Researcher: The site on bacterial small ribosomal subunit protein bS16 mixes charged side chains with exposed greasy ones, so a nanobody must bury hydrocarbon without stranding charges. Numbering runs sequentially along each chain, with no antibody scheme.

The target is: MAVRIRLARFGAKKKPFYRVVVAESFFPRDGRFLDVVGTYDPRDKEKGLNLNLESIHQWVNRGAELTDTVRRIVKKAETSVRAEQ

The starting nanobody is: QVQLQESGGGLVQAGGSLRLSCAASGRISSINEMGWYRQAPGKERELVATIQSGGNANYADSVRGRFTIARDNAKNTVYLQMNSLNPEDTAVYYCNAVIRLSGERGYEDYWGQGTQVTVSS

Modeller: All the structures and binding effects here are computed, not measured.

Researcher: If the first step puts proline in place of Arg105 and aspartate in place of Tyr107, both in CDR3, should we expect improvement?

Modeller: No, expect a decline. Arg105 forms a salt bridge with the target's Glu24, while Tyr107 pairs backbones with its Phe33 and rests against its Leu34. The variant has no reliable pose, so the contacts can't apportion blame.

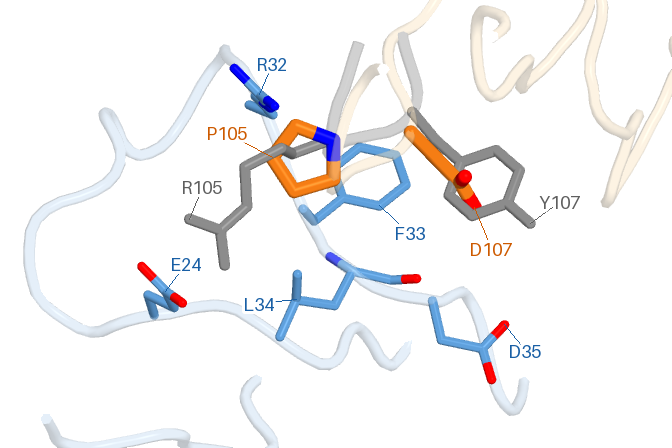
Proline at 105 and aspartate at 107 near target Glu24, Phe33 and Leu34, with old side chains gray, new ones orange and target residues blue. Here and below, any dashes link polar atoms that lie close in one sampled model; some don't hold up in repeat predictions, and the text doesn't count them.

Researcher: What's the verdict on histidine in place of Asn32 in CDR1, with glutamine in place of Ala57 in CDR2?

Modeller: Unfavourable, with weaker predicted binding. Asn32 hydrogen-bonds to the target's Asp35 and lies against Val36; Ala57 only grazes target Asn50. Both replacements are bulkier, but the variant's placement is too uncertain to show crowding.

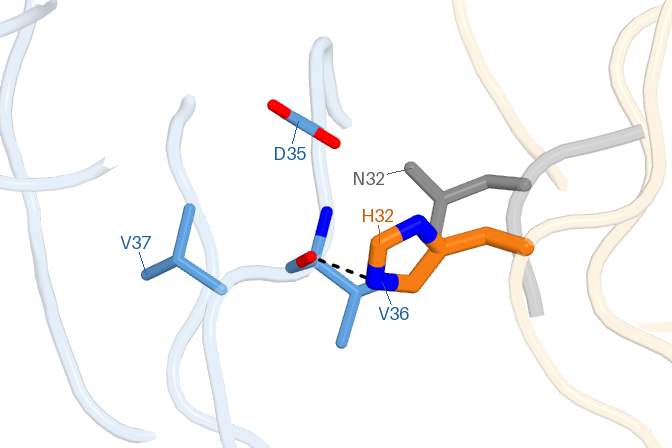
Histidine at 32 near target Asp35 and Val36.

Researcher: Are phenylalanine in place of Tyr107 and proline in place of Glu108 likely to strengthen binding?

Modeller: No, they probably weaken it, and the pose is doubtful. Phenylalanine keeps the ring, but proline removes Glu108's salt bridge to target Arg32 and could distort CDR3.

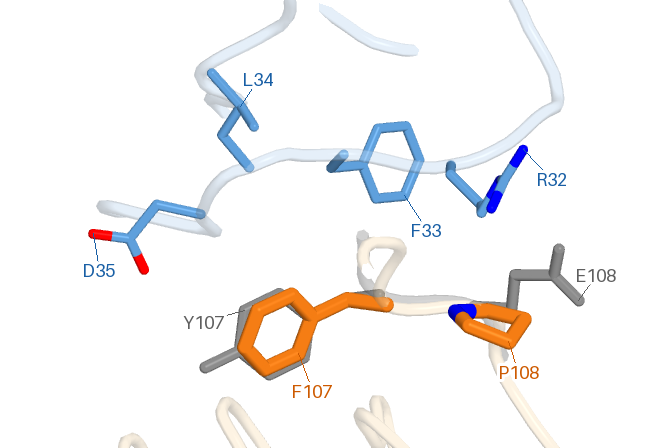
Phenylalanine at 107 and proline at 108, overlaid on the earlier pose, near target Arg32 and Phe33.

Researcher: Does aspartate in place of Asn58, in CDR2, reduce binding?

Modeller: Yes, the prediction is that it does. Asn58 hydrogen-bonds to target Thr39 and sits against Asn50. Aspartate keeps the shape but trades a hydrogen-bond donor for negative charge, a possible reason no convincing complex emerges.

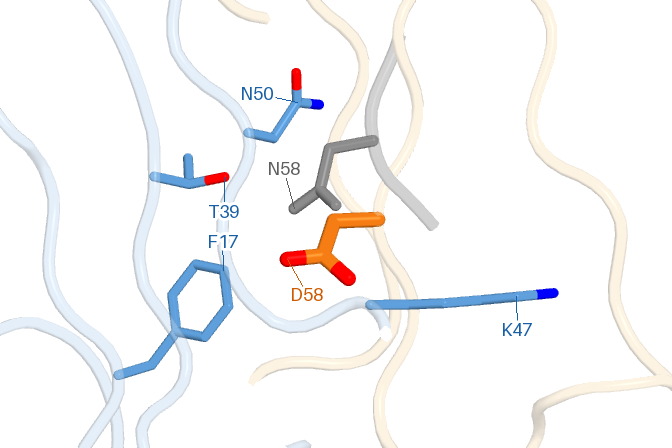
Aspartate at 58 near target Thr39 and Asn50.

Researcher: With tryptophan in place of Glu33, in CDR1, should we expect improvement?

Modeller: No, expect a decline. Glu33's salt bridge to target Arg19 goes, and the large ring may not fit, though there's no trustworthy pose to check.

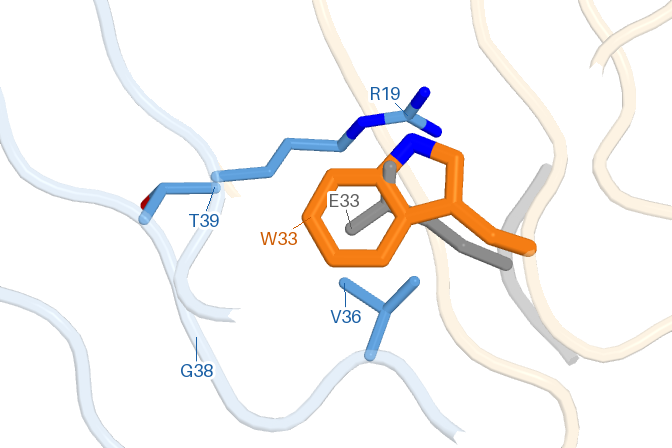
Tryptophan at 33 near target Arg19 and Val36.

Researcher: What's the verdict on threonine in place of Ala57?

Modeller: Neutral, with predicted binding about the same. Slight contact with target Asn50 becomes a hydrogen bond through the binder's backbone, but Glu108's salt bridge to Arg32 disappears, perhaps cancelling the gain. The starting design remains the current lead.

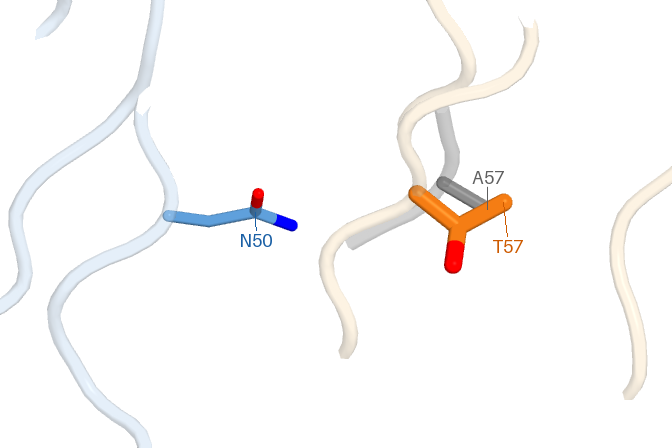
Threonine at 57 beside target Asn50.

Researcher: Are tryptophan in place of Tyr107 and tyrosine in place of Glu108 likely to strengthen binding?

Modeller: No, they probably weaken it. This adds bulk beside the target's Phe33 and Leu34 and removes the charge facing Arg32. With the pose unresolved, either mutation could be responsible.

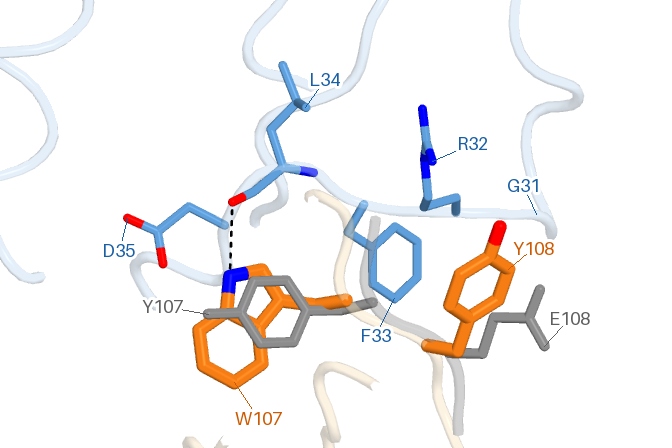
Tryptophan at 107 and tyrosine at 108 near target Arg32, Phe33 and Leu34.

Researcher: Do glycine in place of Glu33 and arginine in place of Asn96, in CDR3, reduce binding?

Modeller: Yes, as modelled. Both original residues engage target Arg19, by salt bridge and hydrogen bond respectively. An incoming arginine could repel it, although the variant can't be placed with confidence.

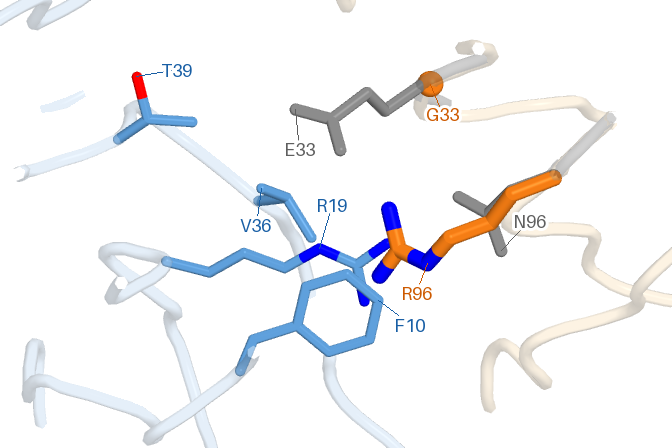
Glycine at 33 and arginine at 96, overlaid on the earlier pose, near target Arg19.

Researcher: With just aspartate in place of Tyr107, should we expect improvement?

Modeller: No, expect a decline, and an uncertain pose. This mutation is damaging even without the proline at 105. The backbone bond to target Phe33 needs no particular side chain, so I suspect lost packing on Leu34, or the new charge near Asp35.

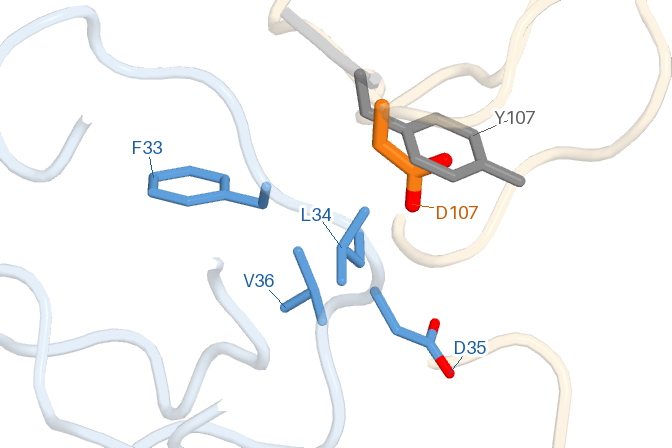
Aspartate at 107 near target Phe33, Leu34 and Asp35.

Researcher: What's the verdict on histidine in place of Tyr107 and lysine in place of Asp109, also in CDR3?

Modeller: Unfavourable in the prediction. Lysine reverses the charge that pairs with target Arg19, and histidine offers Leu34 a smaller, more polar ring. Either could hurt; no dependable pose settles it.

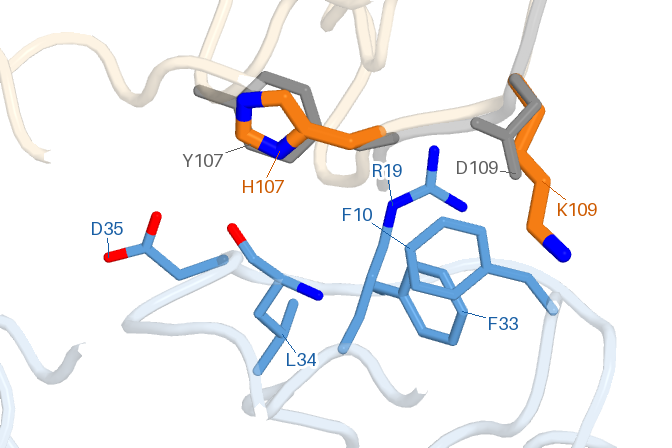
Histidine at 107 and lysine at 109 near target Arg19 and Leu34.

Researcher: Is glutamate in place of Gly106, in CDR3, likely to strengthen binding?

Modeller: Yes, likely. Glycine hardly reaches the target's Arg32 and Phe33; glutamate lies against both and forms a salt bridge with Arg29. That apparently outweighs its closeness to the target's negative Glu24 and the loss of binder Glu104's bridge to Arg32. This becomes the current lead.

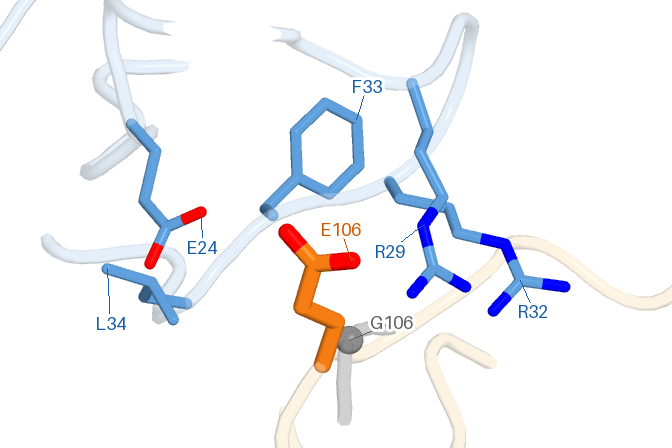
Glutamate at 106 among target Glu24, Arg29, Arg32 and Phe33.

Researcher: Does proline in place of Asn32 reduce binding?

Modeller: Yes, it's predicted to. Proline still touches target Val36, but loses asparagine's hydrogen bonds to Asp35 and the Val36 backbone. Binder Glu44 and Asn96 also lose hydrogen bonds, and new packing elsewhere seems not to compensate.

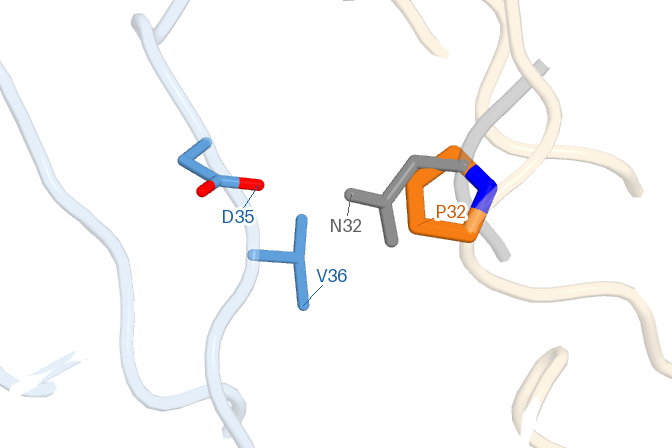
Proline at 32 beside target Asp35 and Val36.

Researcher: With phenylalanine in place of Gln52 and tyrosine in place of Asn58, both in CDR2, should we expect improvement?

Modeller: Yes, improvement is expected. Gln52 only brushes target Thr39, whereas phenylalanine covers Val36, Gly38 and Thr39. Tyrosine gives up asparagine's hydrogen bonds to Thr39 and Asn50 for bonds to Asp41 and Asp44, keeps contact with Phe17, and reaches Lys47 and Gly48. Either ring may drive the gain, and both join the current lead.

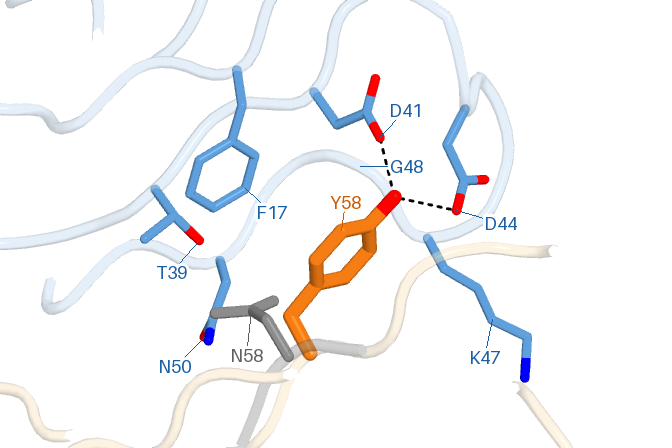
Tyrosine at 58 among target Phe17, Asp41, Asp44 and Lys47.

Researcher: What's the verdict on leucine in place of Phe52 and serine in place of Glu108?

Modeller: Unfavourable, with weaker computed binding. Leucine keeps only target Gly38 from the patch under the ring, and serine loses the salt bridge and most contact with Arg32. Both may simply be too small.

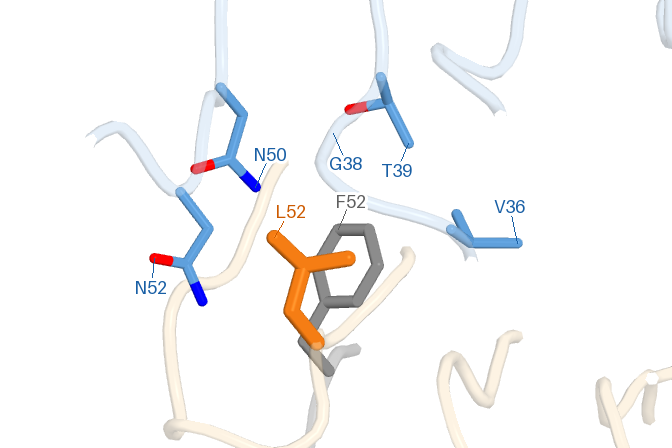
Leucine at 52 near target Val36, Gly38 and Thr39.

Researcher: Are lysine in place of Arg105 and aspartate in place of Glu108 likely to strengthen binding?

Modeller: No, they probably weaken it greatly, despite preserving both charges. Lysine still pairs with target Glu24 and adds contact with Leu34, but the shorter aspartate scarcely reaches Arg32, and binder Glu106 loses its bridge to Arg29. Reach appears to matter, though neither mutation is isolated.

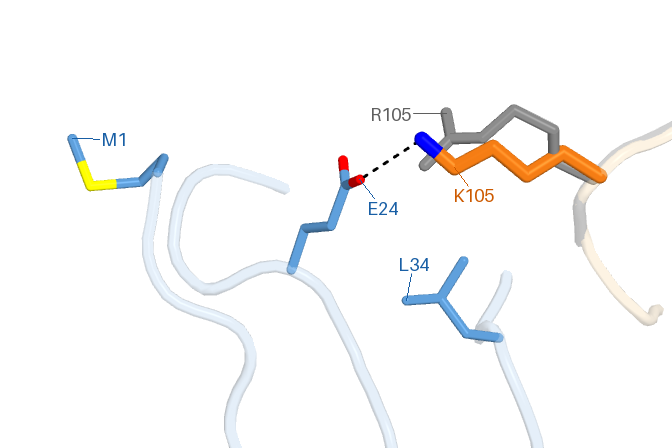
Lysine at 105 beside target Glu24 and Leu34.

Researcher: Do leucine in place of Asn56, in CDR2, and phenylalanine in place of Tyr58 reduce binding?

Modeller: Yes, sharply in the prediction, leaving no credible pose. Asn56 only skims target Asn50, while phenylalanine lacks the hydroxyl that can bond to Asp41 and Asp44. I suspect that loss, but can't clear the leucine.

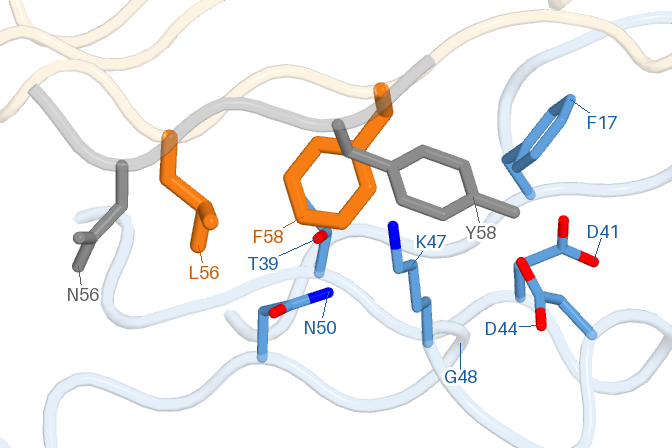
Leucine at 56 and phenylalanine at 58 near target Asp41, Asp44 and Asn50.

Researcher: With isoleucine in place of Glu33 and glutamine in place of Glu108, should we expect improvement?

Modeller: Yes, expect improvement. Isoleucine gives up the bridge to target Arg19 and makes little contact, while glutamine stays against Arg32, swapping a salt bridge for a hydrogen bond. Elsewhere, binder Thr50 meets target Phe17, and binder Asp61 no longer sits close to the like-charged Asp44. The contacts don't clearly explain the gain, but neither glutamate's charge seems essential. Both mutations are kept.

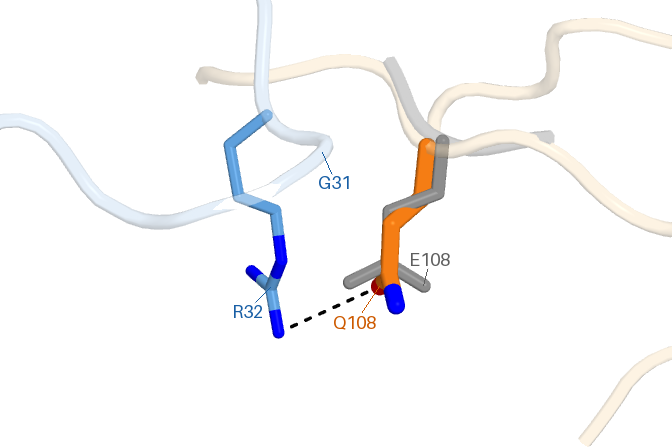
Glutamine at 108 beside target Gly31 and Arg32.

Researcher: Which design is best overall?

Modeller: That one, carrying Ile33, Phe52, Tyr58, Glu106 and Gln108. It has a confidently modelled interface and far better predicted binding than the start.

Its sequence is: QVQLQESGGGLVQAGGSLRLSCAASGRISSINIMGWYRQAPGKERELVATIFSGGNAYYADSVRGRFTIARDNAKNTVYLQMNSLNPEDTAVYYCNAVIRLSGEREYQDYWGQGTQVTVSS

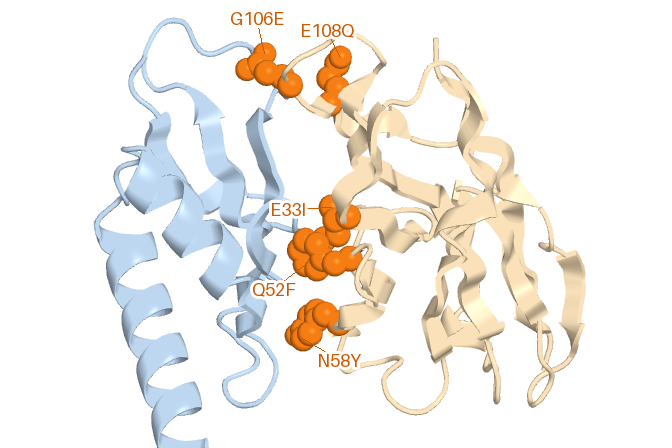
The final complex, target pale blue and binder pale orange, with side chains changed from the start as orange spheres.

Researcher: So what does this target want from a binder?

Modeller: The predictions favour aromatic rings in CDR2: Phe52 over the target's Val36 to Thr39, and Tyr58 with a hydroxyl for Asp41 and Asp44. In CDR1, they favour Asn32 bonding to Asp35 and Val36, while position 33 accepts isoleucine.

In CDR3, they favour Tyr107 along the target's Phe33 and Leu34, and long side chains matched to nearby charges: Glu104 and Gln108 for Arg32, Arg105 for Glu24, and Glu106 for Arg29. Binder Asn96 and Asp109 hold target Arg19. The framework contributes too, with Tyr37 and Trp111 on target Phe10, Leu47 on Phe17, and Glu46 and Arg64 pairing with Lys15 and Asp44.

They argue against aspartate at binder position 58 or 107, proline at 32 and tryptophan at 33. Less certainly, since these came in pairs, avoid positive charge facing target Arg19, shortening binder residue 52 or 108, and removing Tyr58's hydroxyl.